The target is a peptidase A2 domain-containing protein from candidate phyla bacteria.

Target sequence: MKFGYQKFLLGLQDPRKPLVARPLLPVYLVNGERRTRSPYYALLDSGADRIIFPADLAEELGIENIESGLLEPTVGVANQRTNVYFHRLAVQVAGSDRALPVDVGFSREIGLPLLGRSFFAHFKSVTFSEPKEEMELKN

Starting minibinder sequence: SPLDADERAEVEELRSIVEAYSRLSGIDIEFQAFGPNVIIAPAEEFRDHPLVQEQFDAVEDAVYAFRARRAQ

The predicted pose of the binder on its target:
């Protein structure tokens, strides 16, 4: 499956900062019979180990309290940890019929949804073509 | 960092611009904001629409024009 990069606003406070193309993949989160109504764009990030989403999306999946998940500390800033609560869910890439079983971390402090290496592990390859601003997921 | 009141207002003005262009053209451009992180992308049903790139370019120009005026 091939996806074009999507525009991301660099730096809300600095008007000279451009919209930049980033490898943002449209995905649904799935919890049993519940699925997010619309896909959310999440950054494909080979530098991240886990899948992490903003906590406010959990309610749509019937998760009333993210703290019912498994707490894992994530190092965000020196000497500070961001609390991330992991839930066993699935992720479905837009245009795919596969719901991929994943652990999704919810955080009240993260701003951008991330698809880390635990997402990449479901594919034979994930290819980034910067000159085309395109990414490809191969099964 | 949490958004202050001015930053929240900017996000909502950007959302309004994107939504106005979507209404005018009938080609939906999505606006997803997660705190200070703003994403603008064609709605999934319009991804392959023959005019979507022209519409997206118009939205991008409007976003830059708004931000330029705000900086004055």
């Amino acid at each position: 499956m091939k996806f074009g990069y999507q525009k991301f606003l660099l730096g809300l406070q600095d008007p000279r900062k451009p919209l930049v193309a980033r490898p943002l993949l449209p995905v649904y989160l799935v919890n049993g019979e519940r699925r997010t109504r619309s896909p959310y764009y999440a950054l494909l990030d080979s530098g991240a180990d886990r899948i992490i989403f903003p906590a406010d999306l959990a309610e749509e999946l019937g998760i009333e309290n993210i703290e019912s998940g498994l707490l894992e500390p994530t190092v965000g800033v020196a000497n500070q940890r961001t609390n991330v609560y992991f839930h066993r869910l699935a992720v479905q890439v837009a245009g795919s019929d596969r719901a991929l079983p994943v652990d999704v971390g919810f955080s009240r402090e993260i701003g951008l949804p991330l698809l880390g290496r635990s997402f990449f592990a479901h594919f034979k390859s994930v290819t980034f073509s910067e000159p085309k601003e395109e990414m490809e997921l191969k099964n | 960092s949490p958004l202050d009141a001015d930053e929240r207002a900017e996000v909502e003005e950007l959302r309004s611009i994107v939504e106005a262009y979507s209404r005018l053209s009938g080609i939906d451009i999505e606006f997803q904001a997660f705190g200070p992180n703003v994403i603008i992308a064609p709605a999934e049903e319009f991804r392959d629409h023959p005019l979507v790139q022209e519409q997206f370019d118009a939205v991008e120009d409007a976003v830059y024009a708004f931000r330029a005026r705000r900086a004055q």

Every structure and every change in binding described here is predicted by computation, and none is measured.

We begin with the swap p.Glu30Ala, in the binder's first strand, where the glutamate makes no lasting contact with the target. Can you tell me whether this candidate is predicted to bind less or more avidly than our reference, the starting design? About equally avidly, the prediction says. Alanine makes no lasting contact either, and nearby contacts shift only a little, so the glutamate seems dispensable. The reference stays.

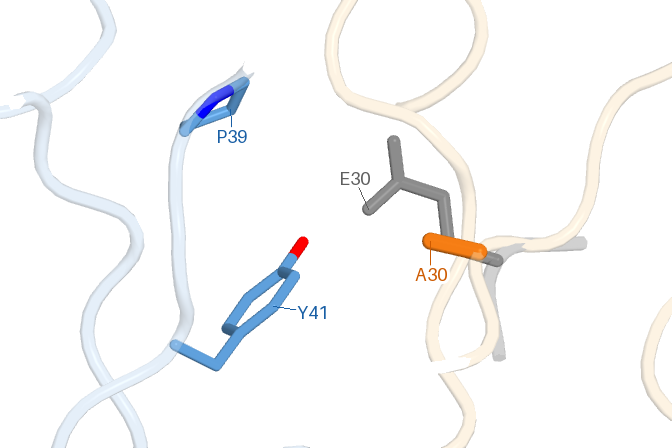
The swap p.Glu30Ala near target Pro39 and Tyr41, with the old side chain gray, the new one orange and target residues blue. Here and below, any dashes link polar atoms that lie close in one sampled model; the text follows the consensus of the predictions, so the two can differ.

Is predicted binding lower or higher after p.Glu30Pro, at that same position? Lower, and the model cannot place the binder with confidence. Since alanine is tolerated, the likely trouble is the backbone: proline has no amide hydrogen and a restricted geometry that suits strands poorly.

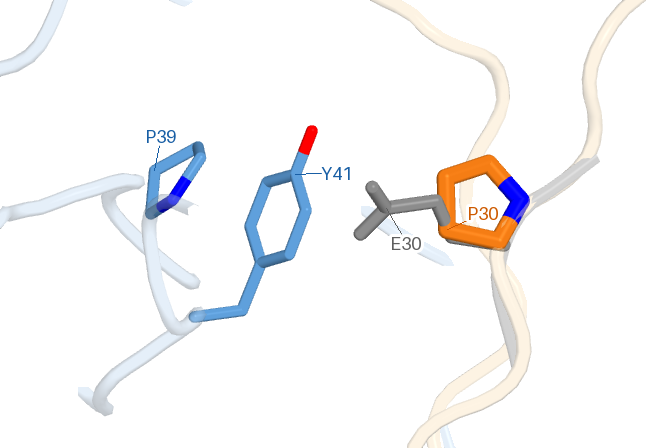
The swap p.Glu30Pro, with target Pro39 and Tyr41.

Now take p.Ala41Ser with p.Tyr64Phe. Binder Ala41, in the second strand, rests against target Gln6 and Tyr41. Binder Tyr64, in the second helix, touches target Pro18 and Leu19 and hydrogen-bonds to the Leu19 backbone. Is modelled binding enhanced? No, it is predicted to diminish, and the pose is uncertain. One swap adds a hydroxyl at a close contact and the other removes a hydroxyl that can hydrogen-bond, so either could be responsible.

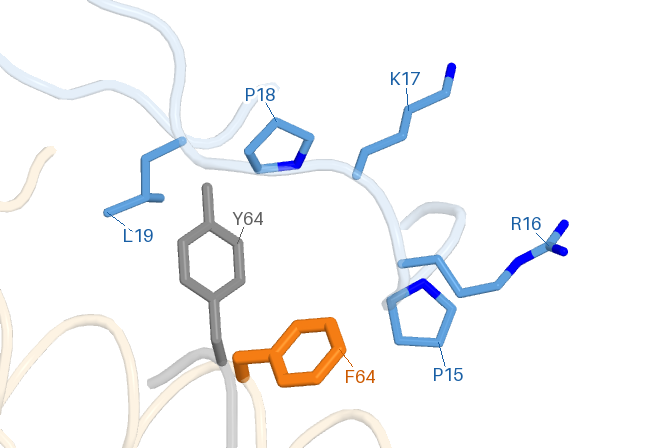
The swap p.Tyr64Phe, with the target loop from Pro15 to Leu19.

Binder Gln32, in the first strand, hydrogen-bonds to the backbone of target Pro39 and Tyr41 and leans on Tyr40. Would the binder be expected to do better or worse with p.Gln32Trp, plus p.Ala41Glu beside target Gln6 and Tyr41? Much worse, by prediction, with no reliable bound arrangement. Tryptophan cannot reproduce the hydrogen bonding of an amide, while glutamate brings bulk and charge where there was only a methyl group. Both may contribute.

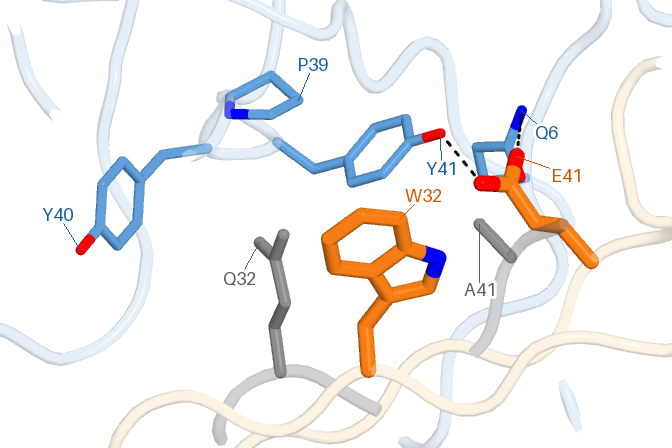
The swaps p.Gln32Trp and p.Ala41Glu, with target Gln6, Pro39, Tyr40 and Tyr41.

Is a candidate with p.Gln32Leu and p.Tyr64Leu predicted to bind less or more avidly, given that the old residues both hydrogen-bond to target backbone, at Pro39 and Tyr41 and at Leu19 respectively? Far less avidly, according to the model, which finds no convincing pose. Leucine's side chain cannot hydrogen-bond, so the pair probably gives up polar anchors at separate sites.

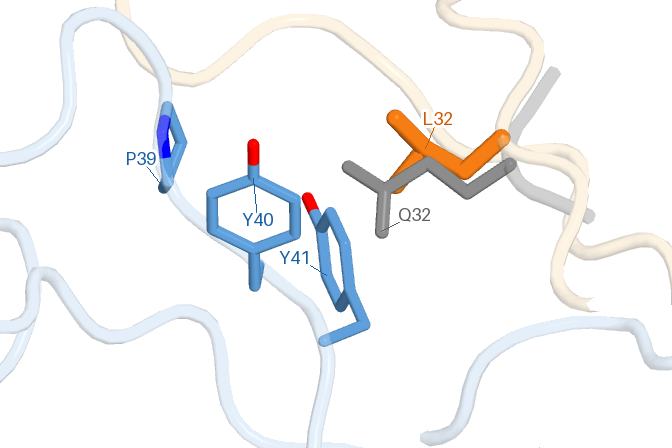
The swap p.Gln32Leu, with target Pro39, Tyr40 and Tyr41.

Next, p.Ala41Leu changes the residue against target Gln6 and Tyr41, and p.Phe56Trp changes a ring in the second helix that lies against target Lys7. Is the computed binding lower or higher? Much lower, and the placement is doubtful. Both side chains grow, so crowding is plausible. Serine, glutamate and leucine at binder position 41 have each appeared in a candidate predicted to be weaker, although always with another swap.

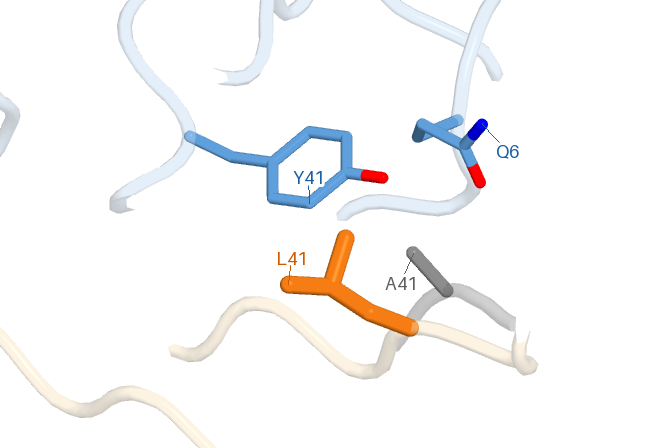
The swap p.Ala41Leu, with target Gln6 and Tyr41.

Binder Phe34, in the first strand, sits among target Tyr40, Pro54, Gly111 and Pro113. Binder Arg67, in the second helix, touches target Leu9 and Pro15 and hydrogen-bonds to the backbone of Gly11, Leu12, Asp14 and Lys17. Do p.Phe34Met and p.Arg67Leu together enhance modelled binding? No, the prediction has it diminished, without a dependable pose. Methionine lacks the flat face that suits prolines and a tyrosine, and leucine offers the loop's carbonyls no hydrogen bond donor. Either loss could matter.

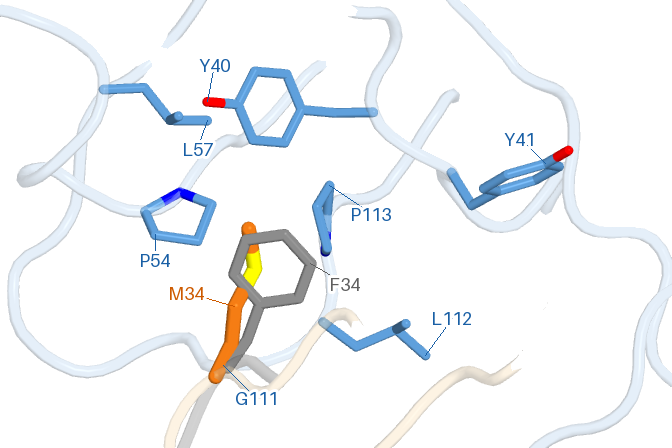
The swap p.Phe34Met, with target Tyr40, Pro54, Gly111, Pro113 and their neighbors.

Binder Ile39, in the second strand, nestles against target Phe8, Leu24 and Tyr41. Would the expected binding be better or worse after p.Ile39Arg? Far worse, the model predicts, and it cannot settle on a complex. This swap comes alone, so the effect belongs to this position. A long, charged side chain presumably cannot be accommodated in that hydrophobic patch.

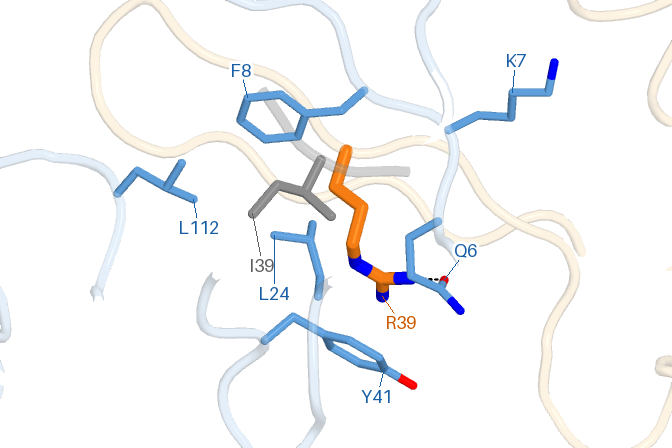
The swap p.Ile39Arg, with target Phe8, Leu24, Tyr41 and nearby residues.

Binder Glu44, in the loop after the second strand, touches target Ala94. Tell me, is the p.Glu44Arg candidate expected to bind less or more avidly than the reference? About equally, as computed. Arginine keeps Ala94 and reaches target Pro26, while binder Glu7 loses target Gln13 and binder Asn37 loses target Leu112. Charge seems to matter little at this spot, and the reference is unchanged.

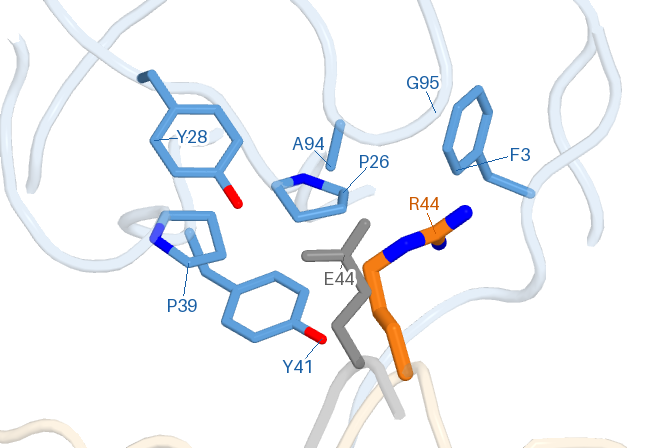
The swap p.Glu44Arg, with target Pro26, Ala94 and surrounding residues.

And is modelled binding lower or higher if that glutamate beside target Ala94 undergoes p.Glu44Gln? Neither; the prediction is essentially the same. Glutamine touches target Pro26 and hydrogen-bonds to target Tyr41, but the backbone of binder Pro42 loses its own bond to that tyrosine. This looks like an even trade, and we keep the starting design.

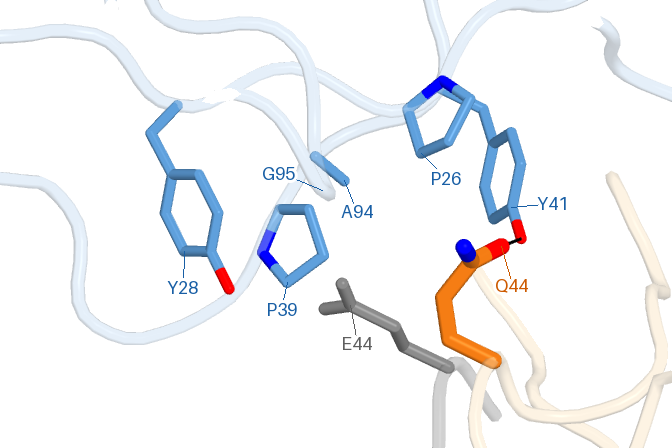
The swap p.Glu44Gln, with target Pro26, Tyr41 and Ala94 among the residues drawn.

Binder Val38 pairs backbone to backbone with target Leu9 and also lies against that leucine. Is computed binding enhanced by p.Val38Ser? No, it is expected to fall, and the docking becomes uncertain. Serine has the same backbone groups, but it offers less nonpolar surface and favors strands less than valine does. The pairing probably depends on that support.

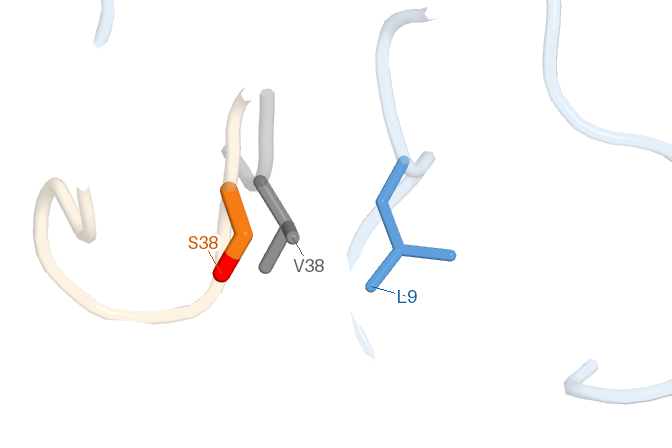
The swap p.Val38Ser, with target Leu9.

Would the binder be expected to fare better or worse with p.Phe34Met and p.Arg67Ile, replacing the ring beside target Tyr40 and Pro54 and the arginine that holds the loop from Gly11 to Lys17? Worse, apparently, and the predicted pose is again unreliable. Isoleucine can no more bond to that loop than leucine can. Because both candidates share Met34, we still cannot divide the blame.

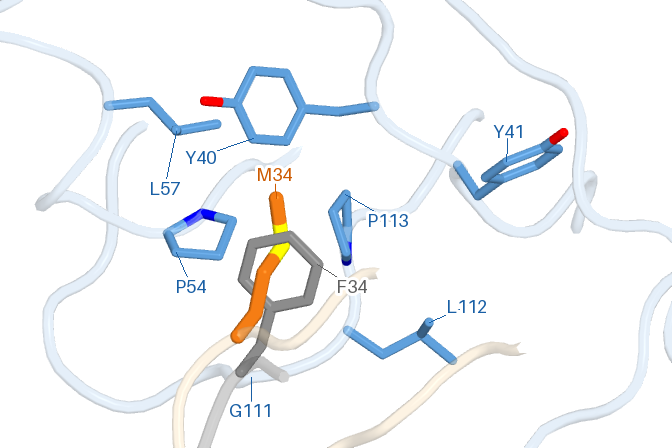
The swap p.Phe34Met in this candidate, with target Tyr40, Pro54, Gly111 and Pro113 among those drawn.

Consider p.Pro42Val with p.Glu44Met, both in the binder's loop. The proline's backbone hydrogen-bonds to target Tyr41, and the glutamate touches target Ala94. Is this candidate predicted to bind less or more avidly? Far more avidly, the model predicts, and it becomes the reference.

The backbone of Val42 now bonds to target Gln6, and Met44 lies against target Lys2, Gly4 and Glu134. Binder Arg47, itself unchanged, gains a salt bridge to target Glu134 and hydrogen bonds to the backbone of Lys132 and Glu133. Binder Glu7 and Asn37 let go of target Gln13 and Leu112. Replacing proline frees a backbone amide, which may extend the strand pairing and redirect the loop toward a surface that flexible methionine suits. Neither swap is tested alone, so the credit goes to the pair.

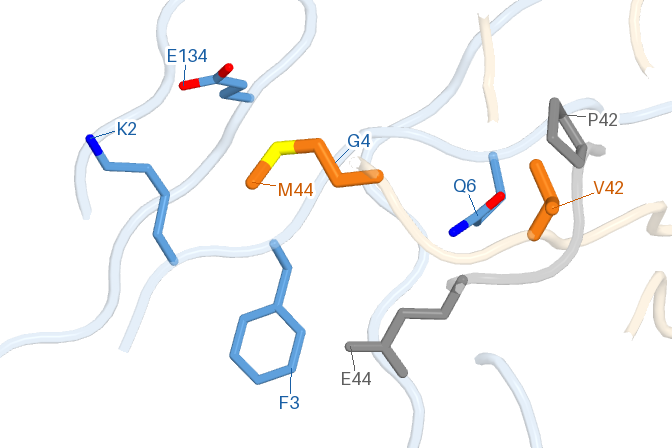
The swaps p.Glu44Met and p.Pro42Val, with the old binder laid onto the new pose beside target Lys2, Phe3, Gly4, Gln6 and Glu134.

In this reference, binder Phe56 touches target Lys7 and Leu19. Is predicted binding lower or higher after p.Phe56Tyr? Neither; it is computed to be about the same. Tyrosine meets the same residues, which suggests that the ring does the work and the hydroxyl adds little. Phe56 stays.

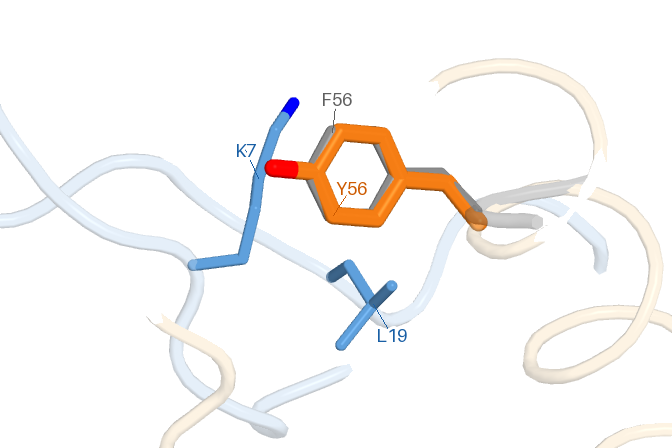
The swap p.Phe56Tyr, with target Lys7 and Leu19.

Binder Ile39 still lies against target Phe8, Leu24 and Tyr41, whereas binder Arg67 now only grazes target Leu9 and Gly11. Are p.Ile39Gly and p.Arg67Asn expected to enhance binding? No, predicted binding drops sharply, and no trustworthy pose emerges. Glycine would leave the hydrophobic patch empty and loosen the strand. That fits the earlier sensitivity of position 39, though the shorter asparagine may also contribute.

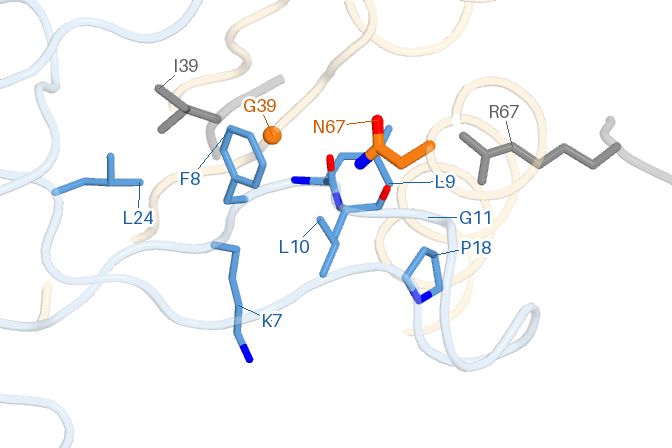
The swaps p.Arg67Asn and p.Ile39Gly, laid onto the earlier design's pose, with target Lys7 to Gly11, Pro18 and Leu24.

Binder Phe34 now touches target Tyr40, Pro54, Leu57, Gly111 and Pro113. Would modelled binding be better or worse after p.Phe34Tyr? Better, by prediction, and this candidate becomes the reference. Tyrosine keeps all those neighbors except Leu57. Elsewhere, binder Glu7, Tyr64 and Arg67 regain target Gln13, Pro18 and Pro15 respectively, while binder Met44 and Val63 lose target Lys2 and Leu9. The ring still appears to suit this site, but the hydroxyl shows no hydrogen bond to the target, so the contacts do not clearly explain the gain.

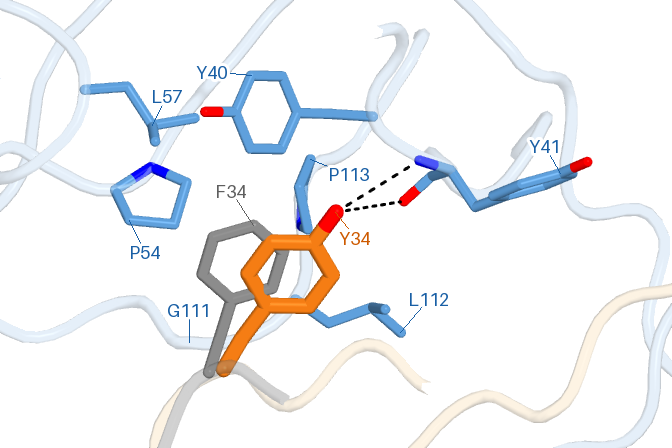
The swap p.Phe34Tyr, with target Tyr40, Pro54, Leu57, Gly111 and Pro113 among those drawn.

With Tyr34 in place and binder Phe56 still against target Lys7 and Leu19, is p.Phe56Tyr predicted to make the binder less or more avid? It is about equally avid in the model. The ring keeps its partners, binder Arg70 picks up target Gln13, and binder Glu60 loses a salt bridge to target Lys17. Either ring seems to serve, and the reference stands.

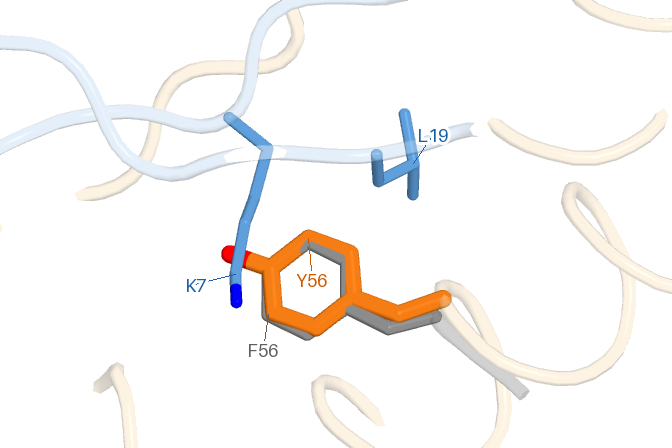
The swap p.Phe56Tyr in the Tyr34 design, with target Lys7 and Leu19.

The best design therefore carries p.Phe34Tyr, p.Pro42Val and p.Glu44Met. It is predicted to bind far better than the starting design, with a confidently modelled interface.

Final sequence: SPLDADERAEVEELRSIVEAYSRLSGIDIEFQAYGPNVIIAVAMEFRDHPLVQEQFDAVEDAVYAFRARRAQ

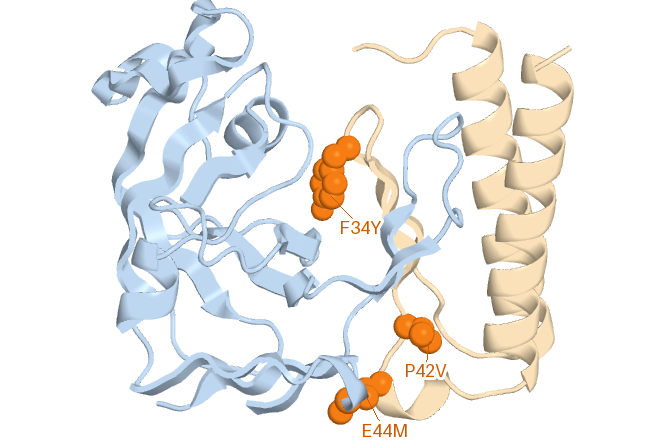
The whole final complex, with the target pale blue, the binder pale orange and the side chains that differ from the start as orange spheres.

So what does this target want from a binder? The predictions favor a strand that bonds to the backbone of target Lys7 and Leu9, with nonpolar, branched side chains at binder positions 38 to 40. Val38 covers target Leu9, Ile39 meets Leu24 and Tyr41, and Ile40 meets Leu19. Beyond them, the predictions favor Val42 and Met44 together, with binder Arg47 reaching target Glu134. They also favor an aromatic ring at binder position 34, tyrosine over phenylalanine, against target Tyr40, Pro54 and Pro113, and they accept either ring at position 56.

On less direct evidence, since these positions change only in paired swaps, they favor keeping the binder's small Ala41, its Tyr64 beside target Pro18, and its Gln32 and Arg67, which hydrogen-bond to target backbone. They argue against proline at binder position 30, serine at 38 and arginine at 39, and probably against glycine at 39 and added bulk at 41.